A helical protein surface that mixes exposed hydrocarbon side chains with charged ones poses a double problem: a binder must cover the greasy parts while leaving the charges either a partner or access to water. Such a site is the target here, on a DUF4351 domain-containing protein from Oscillatoriaceae, and the binder is an antibody Fv. All structures and binding effects described are computed, and none is measured.

The target, possibly a single domain of the protein: MPFLSPMEELIQEEAREQGRQEGMVESLLQILQIRFGELPPEVLEAVHGIEEMDILNLLFREAIAIASLAEFQVFLTSVKTSVE

The starting design: VH: EVQLQESGPSLVKPSQTLSLTCSVTGDSSSSLALSWIRKFPGNKLEYMGYILGPGDTEYHPSLKSRISITRDTSKNQHYLQLSSVTTEDTATYYCANYHSGYWGEGTLVTVSA VL: DIVLTQSPATLSVTPGDSVSLSCRASQSIYNVLHWYQQKSHESPRLLIKYFNVLQSGIPSRFSGSGSGTDFTLSINSVETEDFGMYFCQQSASSPITFGGGTKLEIK

Predicted starting complex, target first:
Amino acid sequence: MPFLSPMEELIQEEAREQGRQEGMVESLLQILQIRFGELPPEVLEAVHGIEEMDILNLLFREAIAIASLAEFQVFLTSVKTSVE
Amino acid sequence: EVQLQESGPSLVKPSQTLSLTCSVTGDSSSSLALSWIRKFPGNKLEYMGYILGPGDTEYHPSLKSRISITRDTSKNQHYLQLSSVTTEDTATYYCANYHSGYWGEGTLVTVSA
Amino acid sequence: DIVLTQSPATLSVTPGDSVSLSCRASQSIYNVLHWYQQKSHESPRLLIKYFNVLQSGIPSRFSGSGSGTDFTLSINSVETEDFGMYFCQQSASSPITFGGGTKLEIK
């Protein structure tokens, strides 16, 4: 078992958090692309700009459930407004 | 145009299982997400749970040990089962489209000995 | 669980008045808040989705506003058909929850 200094442990945890966020974004985009095909650039940009895992989890649930891309864009706009 | 209609017994005895059917008509598909909500005497609403297009379910934590939400896509029907009922489960039960917010007419279920 | 607190419990008004109904969440719900109207002996009807998106067929005198944890449903010039119960609902976090409702009644 390798030992990490306190600083190394912080850096590793930050990298894991970044990796989880990036992985969730990729999964979200994959689901949207599978369901709706080519995504508008504004959807890609908005999703890539989201860093909070709570928001990404919410978007993920809605990407699975939502009936249309148009509905997802309305939902996405409302969520973005909440963090601006 | 989607229409929702709840059906099932209006009277259930304590400790039995409450079973309701939601029939979906109109332009429906196997991906239709559907919710079950109940309204208690006194106008309090409780969101019991839902099923999504892929079949994923989510249940209210207080009901999780007693609730089952399922569907039969070939019949365009969804089902609610709530086991071990008590008089506190007396309510009007609704099914509703998860996203459009369209609700069925509701059905009153009374739990009484 | 996210608690939605609606106030006032009852609001008595005269047709033509403009009114505001409050819904306060116990934590952030990222504007994923919906408003329903329920008249006597009817099923609830969705008025507003995602805090401010007016649904098709709903009169423009209804509007939604707010952010974070404080949300408002506004009715500009109440009509006689508007009296009834109003509920807010959040779907940002499980379990999905409803507010306790506001009764809008004629003065």
């Amino acid at each position: 078992m390798p030992f990490l200094s306190p600083m190394e442990e912080l850096i590793q945890e930050e990298a894991r958090e970044q990796g989880r966020q990036e992985g969730m974004v990729e999964s979200l985009l994959q689901i949207l692309q599978i369901r709706f095909g080519e995504l508008p650039p504004e959807v890609l940009e908005a999703v890539h700009g989201i860093e909070e895992m709570d928001i990404l989890n919410l978007l993920f649930r809605e990407a699975i459930a939502i009936a249309s891309l148009a509905e997802f864009q309305v939902f996405l706009t409302s969520v973005k407004t909440s963090v601006e | 145009e989607v229409q929702l209609q709840e059906s099932g017994p209006s009277l259930v005895k304590p400790s039995q299982t409450l079973s309701l059917t939601c029939s979906v008509t109109g332009d429906s598909s196997s991906s239709l997400a559907l919710s079950w909500i109940r309204k208690f005497p006194g106008n309090k609403l409780e969101y019991m749970g839902y099923i999504l297009g892929p079949g994923d379910t989510e249940y209210h934590p207080s009901l999780k040990s007693r609730i089952s939400i399922t569907r039969d896509t070939s019949k365009n029907q969804h089902y609610l089962q709530l086991s071990s009922v008590t008089t506190e489960d007396t309510a009007t039960y609704y099914c509703a489209n998860y996203h459009s917010g369209y609700w069925g007419e509701g059905t009153l279920v009374t739990v009484s000995a | 669980d996210i608690v939605l607190t609606q106030s006032p419990a009852t609001l008595s008004v005269t047709p033509g008045d403009s009114v505001s109904l409050s819904c306060r969440a116990s934590q952030s719900i990222y504007n994923v808040l919906h408003w329903y109207q329920q008249k006597s002996h009817e099923s609830p009807r969705l008025l507003i989705k995602y805090f401010n998106v007016l649904q098709s067929g709903i009169p423009s005198r209804f509007s939604g506003s707010g952010s974070g944890t404080d949300f408002t449903l506004s009715i500009n010039s109440v009509e006689t058909e508007d009296f009834g119960m109003y509920f807010c609902q959040q779907s940002a976090s499980s379990p999905i929850t409803f507010g306790g409702g506001t009764k809008l009644e004629i003065k």

Residues are numbered sequentially along each chain, with no antibody numbering scheme. At the start, the heavy-chain loops meet target E62, I64 and A65. The light-chain loops reach target I55, L58, R61 and the helix from V74 to S82, while light-chain framework residue K49 forms a salt bridge with target E71. Each design is made from, and compared with, the best so far, called the parent.

What does light-chain Y30->I/S91->Y do, given that Y30 rests on target I55 and L58 and the S91 backbone hydrogen-bonds to target R61? The design ranks worse, and the parent stays. I30 lies against target V79 and S82 instead, while Y91 only grazes target L58 and E62 and lacks the bond. Either lost interaction could account for the decline.

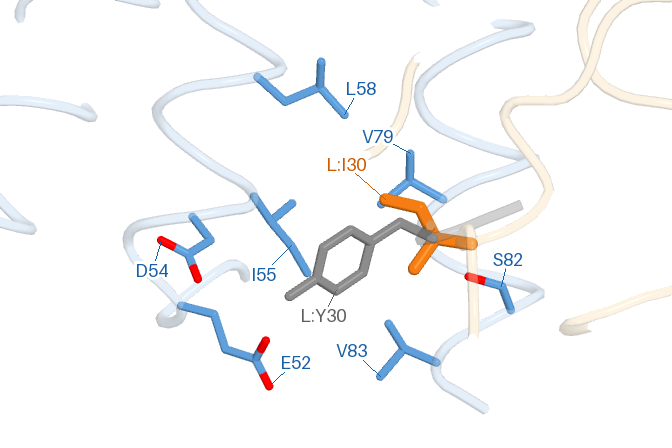
Light-chain Y30->I near target I55, L58, V79 and S82, with the old side chain gray, the new one orange and target residues blue. Dashes in these pictures mark polar contacts in a single prediction; some don't hold up in repeat predictions, and the text doesn't count them.

How does heavy-chain A33->Y fare, at a CDR-H1 position with no steady target contact? The modelled interface improves, and this design becomes the parent. The tyrosine brushes target R35, I64 and A65. It may cover a little more surface, but such faint contacts explain little.

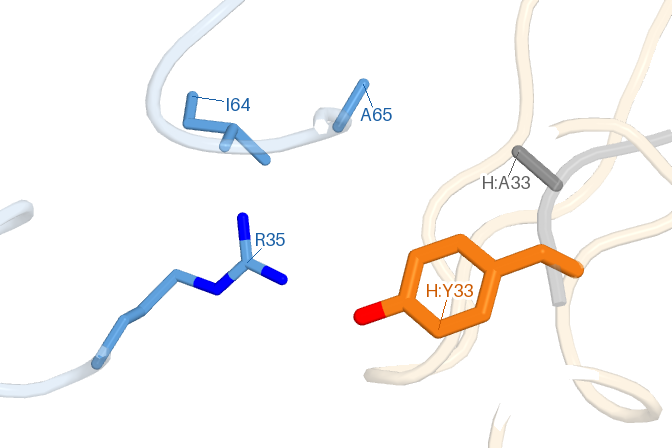
Heavy-chain A33->Y beside target R35, I64 and A65.

What follows from heavy-chain Y33->P/E58->D with light-chain F51->Y? Y33 has the faint contacts just described, E58 has no steady partner, and F51 skims target S78. The calculation favors the combination, and all three substitutions carry forward. P33 lightly touches target A65, D58 stays out of steady contact, and Y51 grazes target S78 and T81. Elsewhere, heavy-chain Y98 gains a hydrogen bond to target E62, while the light-chain A92 backbone loses one to target R61. The loops may settle differently, though no single substitution can take the credit.

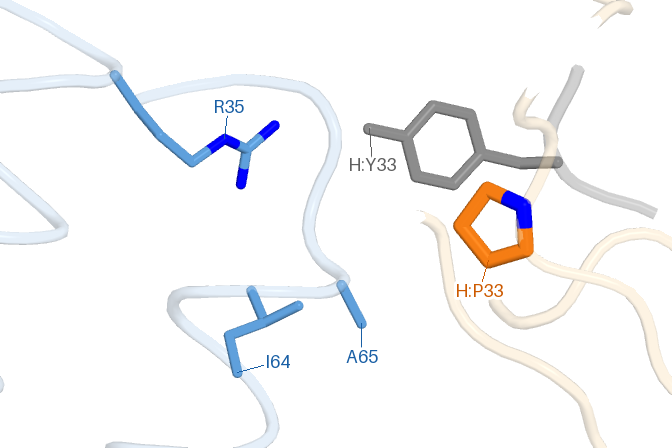
Heavy-chain Y33->P beside target R35, I64 and A65.

How does the interface respond to light-chain Y50->M/S91->I? Y50, in CDR-L2, hydrogen-bonds to target E71 and lies across V74, F75 and S78, while S91 makes its backbone bond to target R61. This design is inferior by the score. I91 keeps that bond, but M50 retains only target F75 and S78. The missing ring and hydroxyl are a plausible cause, although I91 may contribute.

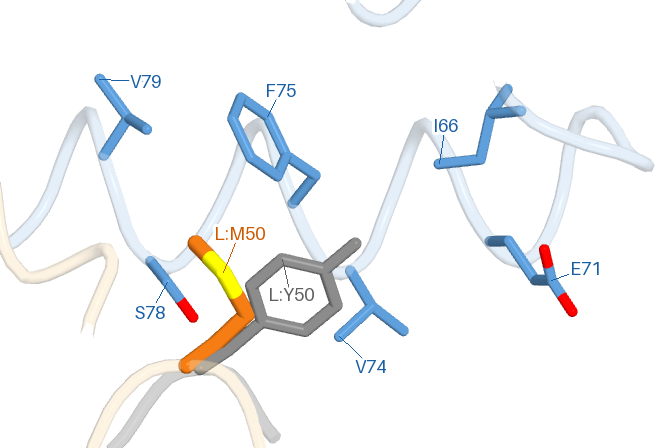
Light-chain Y50->M among target E71, V74, F75 and S78.

What comes of light-chain N31->Q/V32->L/A92->W? N31 hydrogen-bonds to the backbone of target S78 and touches S82, V32 meets target F75, and A92 grazes target L58 and R61. The design ranks far worse, and the antibody cannot be placed reliably on the target. All three side chains grow, so crowding is a reasonable guess.

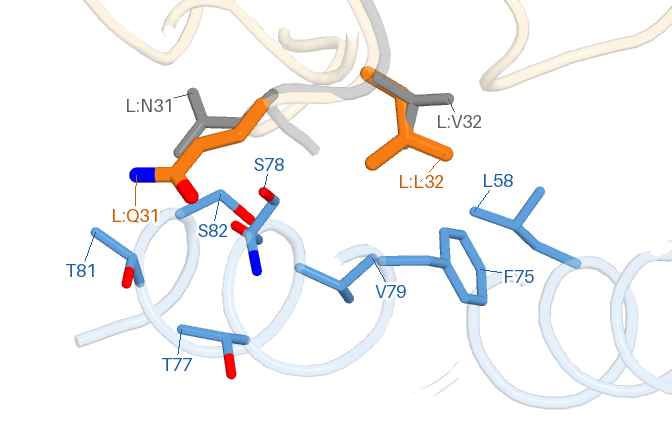
Light-chain N31->Q/V32->L, laid onto the parent's pose, near target F75, S78 and S82.

What happens with heavy-chain L52->Y and light-chain Y50->D? L52, in CDR-H2, sits against target I64 and A65, and Y50 spans target E71, V74, F75 and S78. The pair is strongly disfavored by the calculation, leaving no trustworthy binding geometry. Aspartate would bring a negative charge near target E71 and cover little hydrophobic surface, though the bulkier Y52 may also matter.

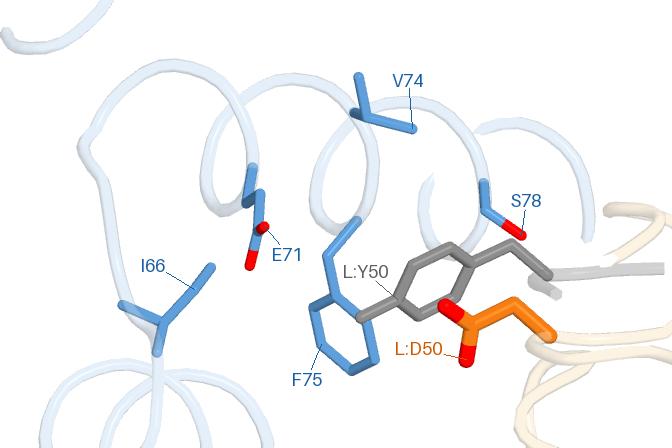
Light-chain Y50->D near target E71, V74, F75 and S78.

What does light-chain Y50->G do alone, starting from those same tyrosine contacts? It is predicted to destabilize the complex greatly. Glycine offers just a backbone hydrogen bond to target S78. Light-chain N31 also stops packing against that serine, and light-chain K49 loses its salt bridge to target E71. This single substitution suggests that the tyrosine both covers the helix and supports neighboring contacts.

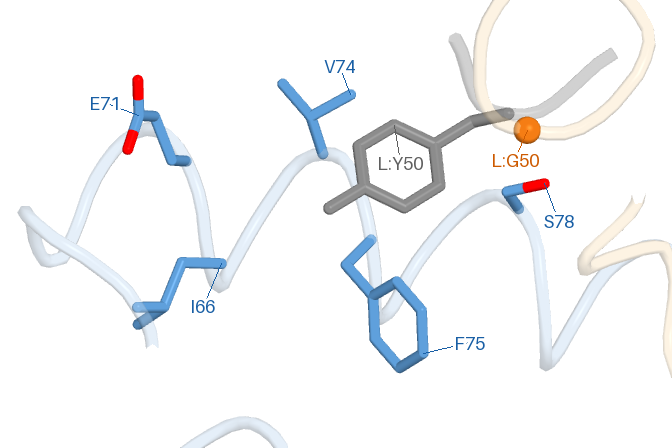
Light-chain Y50->G with target I66, E71, V74, F75 and S78.

Where does heavy-chain Y50->P with light-chain A92->I rank? The heavy-chain tyrosine just reaches target R61, and the alanine skims target L58 and R61. It ranks far worse than the parent, with no dependable placement. Such light contacts do not explain the drop. Proline may distort the start of CDR-H2, or isoleucine may crowd CDR-L3.

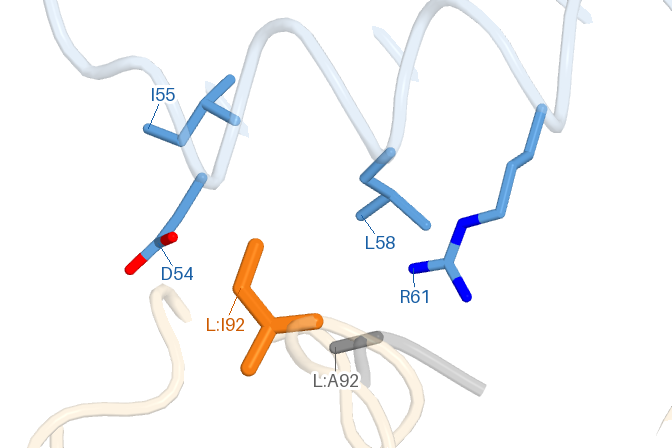
Light-chain A92->I near target D54, I55, L58 and R61.

What is the effect of heavy-chain P33->K/L52->S, where P33 brushes target A65 and L52 covers target I64 and A65? The modelled interface deteriorates sharply, and its geometry becomes uncertain. A charged lysine and a small polar serine probably suit this nonpolar patch poorly, but their effects cannot be separated.

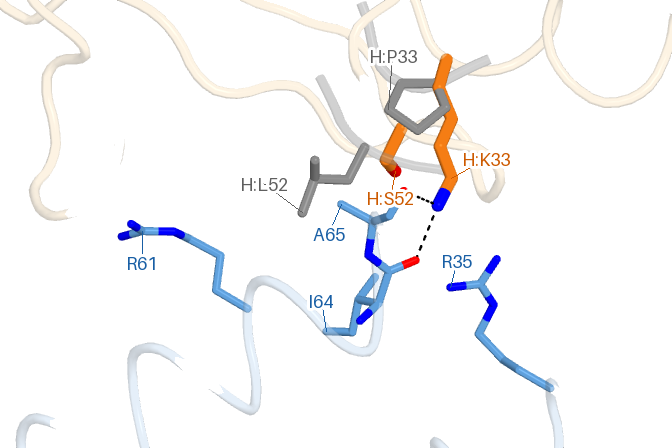
Heavy-chain P33->K/L52->S near target R35, R61, I64 and A65.

How does heavy-chain H99->Y compare, when this CDR-H3 histidine only grazes target E62, I66 and E71? It is far inferior by the score. The tyrosine does pack against target I66 and E71 and hydrogen-bond to the latter. However, light-chain K49 loses its salt bridge to that glutamate, and heavy-chain L52 leaves target I64. The larger ring may shift the antibody, gaining local contacts at a greater cost elsewhere.

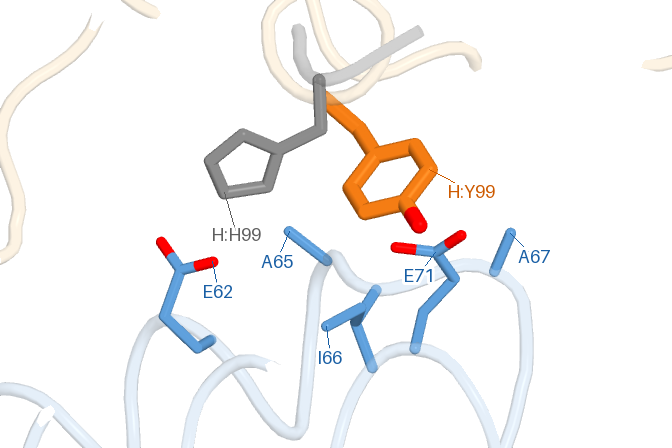
Heavy-chain H99->Y among target E62, A65, I66 and E71.

What if heavy-chain Y50->R accompanies light-chain Y50->R? The first tyrosine skims target R61, while the second bonds to target E71 and covers V74, F75 and S78. The calculation strongly disfavors this design and yields no reliable arrangement. Although arginine could in principle pair with glutamate, it may be a poor replacement for the light-chain ring, and the heavy-chain arginine may repel target R61.

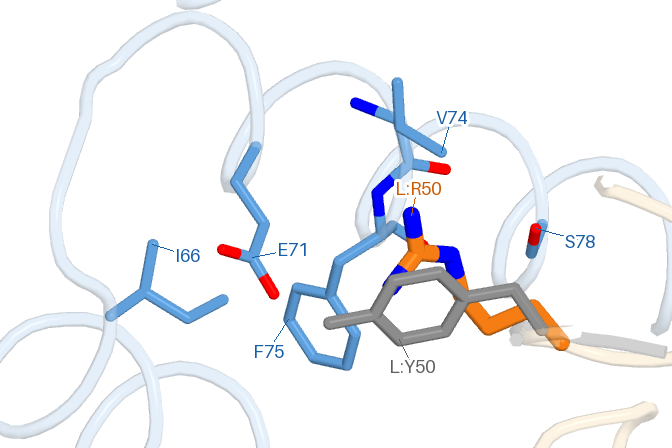
Light-chain Y50->R, laid onto the parent's pose, near target E71, V74 and F75.

What results from heavy-chain Y98->W with light-chain Y50->K? Y98 hydrogen-bonds to target R61 and E62 and rests on A65, while Y50 has the same helix contacts as before. The pair is predicted to destabilize the complex severely, and no new contacts can be trusted. Both tyrosine hydroxyls disappear, so disrupted hydrogen bonding at either site could contribute.

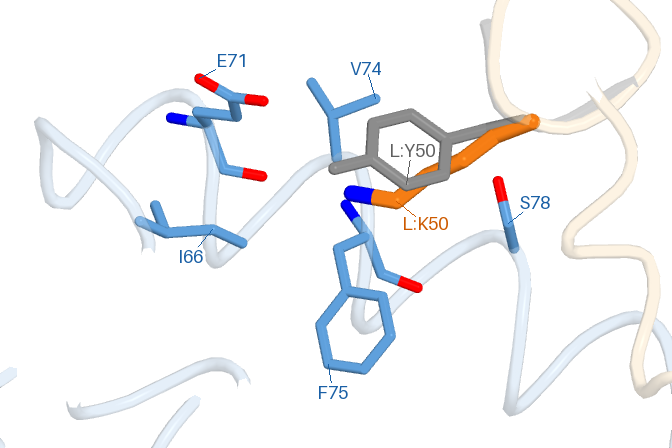
Light-chain Y50->K, laid onto the parent's pose, near target E71, V74 and F75.

How does heavy-chain L52->F with light-chain Y30->T turn out? L52 contacts target I64 and A65, and in this parent Y30 lies against target I55 and V83. The design ranks far worse, with its position on the target unresolved. Threonine may be too short to reach those partners, or the rigid phenylalanine may fit poorly in leucine's place.

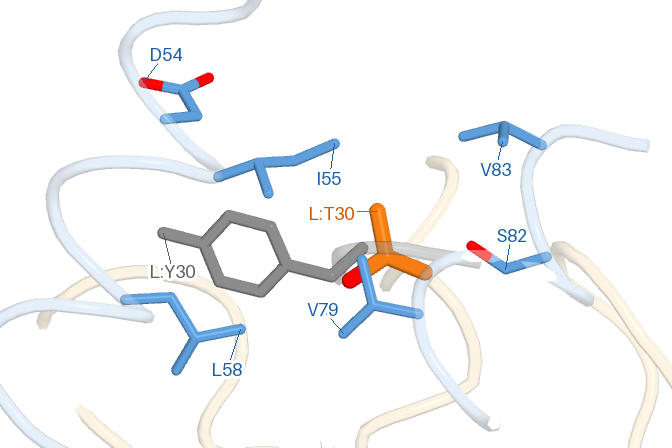
Light-chain Y30->T near target I55, L58, V79 and V83.

And heavy-chain H99->Y together with light-chain Y30->S/V32->Y? H99 lightly touches target E62, I66 and E71, Y30 meets target I55 and V83, and V32 abuts target F75. The modelled interface deteriorates greatly, and no convincing complex emerges. H99->Y is already costly alone, so the light-chain substitutions fail to rescue it, while their own effects remain unknown.

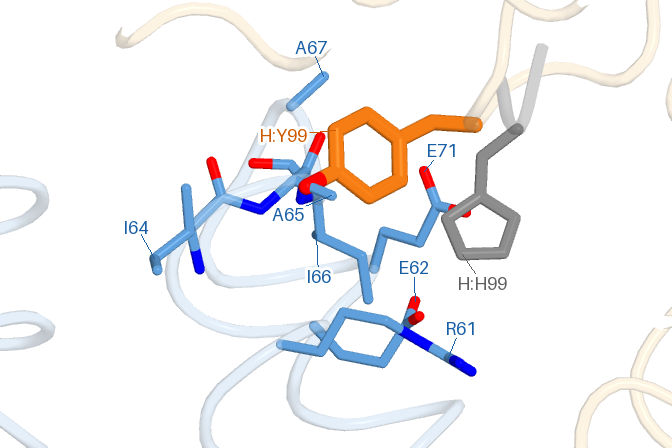
Heavy-chain H99->Y with target R61, E62, A65, I66 and E71.

What does light-chain A92->G/I96->F bring to CDR-L3, where A92 grazes target L58 and R61 and I96 has no steady contact? The design is superior by the score and becomes the parent. F96 now packs against target R61, while G92 only brushes target L58. An aromatic ring can lie favorably along an arginine, and glycine may give the loop room, but neither substitution is tested alone.

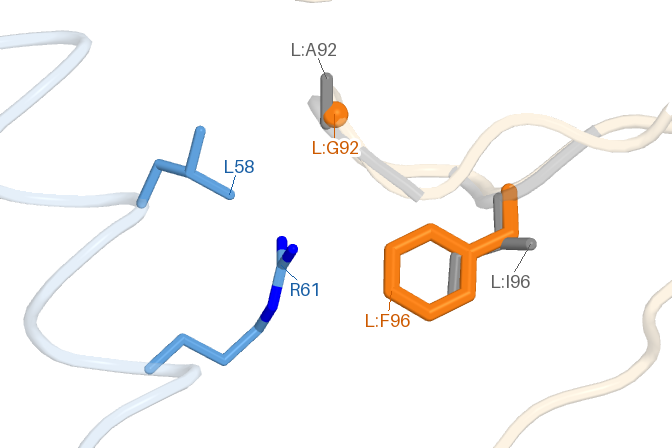
Light-chain A92->G/I96->F beside target L58 and R61.

How does heavy-chain H99->N with light-chain Y50->I/S91->N fare? H99 now packs against target A65 and I66. Y50 covers target V74 and F75 and bonds to E71 and S78, while the S91 backbone bonds to target R61. The design is disfavored by the calculation, so the parent stays. N99 hydrogen-bonds to the backbone of target A65 and N91 keeps the bond to R61, but I50 touches only target F75 and S78. Although heavy-chain P33 gains packing on target A65, the light-chain K49 salt bridge disappears, and light-chain Y51 and V53 lose their packing on target S78 and V74. A loosened grip around CDR-L2 is a likely explanation.

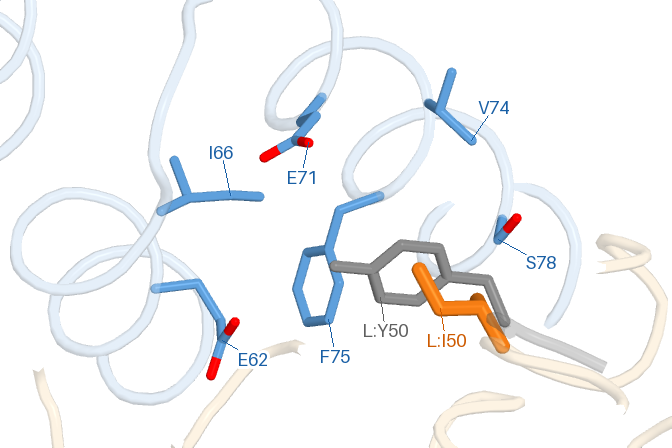
Light-chain Y50->I among target E71, V74, F75 and S78.

The best design overall carries heavy-chain A33->P/E58->D and light-chain F51->Y/A92->G/I96->F. It ranks far better than the start, and its interface is predicted with confidence.

Its sequence: VH: EVQLQESGPSLVKPSQTLSLTCSVTGDSSSSLPLSWIRKFPGNKLEYMGYILGPGDTDYHPSLKSRISITRDTSKNQHYLQLSSVTTEDTATYYCANYHSGYWGEGTLVTVSA VL: DIVLTQSPATLSVTPGDSVSLSCRASQSIYNVLHWYQQKSHESPRLLIKYYNVLQSGIPSRFSGSGSGTDFTLSINSVETEDFGMYFCQQSGSSPFTFGGGTKLEIK

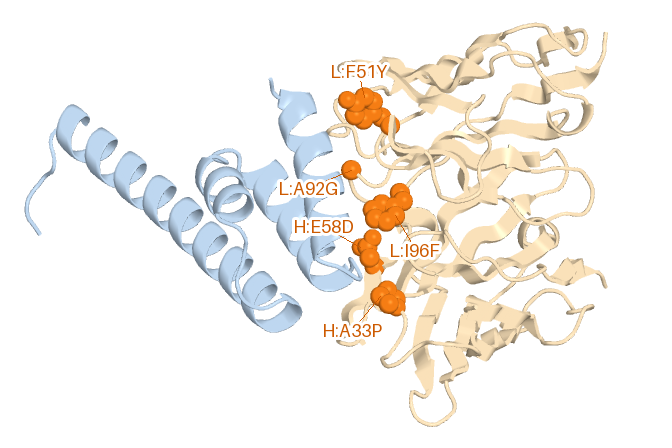
The whole final complex, with the target pale blue, the binder pale orange and side chains that differ from the start as orange spheres.

Against this target, the predictions favor a tyrosine at light-chain 50, with its ring over target V74 and F75 and a hydrogen bond to E71, beside the salt bridge from light-chain K49. Light-chain N31, Y51 and V53 complete the cover of that helix. Tyrosine also serves at light-chain 30, which packs against target I55 and L58 and bonds to E52, and at heavy-chain 98, which bonds to target R61 and E62. That arginine further receives a backbone bond from light-chain S91 and an aromatic neighbor in light-chain F96, favored together with G92. Nonpolar heavy-chain L52 and P54 cover target I64, and heavy-chain H99 fits against target A65 and I66.

The predictions argue most directly against glycine at light-chain 50 and tyrosine at heavy-chain 99, each of which costs the salt bridge to target E71. Every design that replaces light-chain Y30, Y50 or S91, replaces heavy-chain L52 or enlarges light-chain A92 also ranks worse, though mostly alongside other substitutions. The predicted gains come from positions that had little or no target contact, with the residues that carry the interface left in place.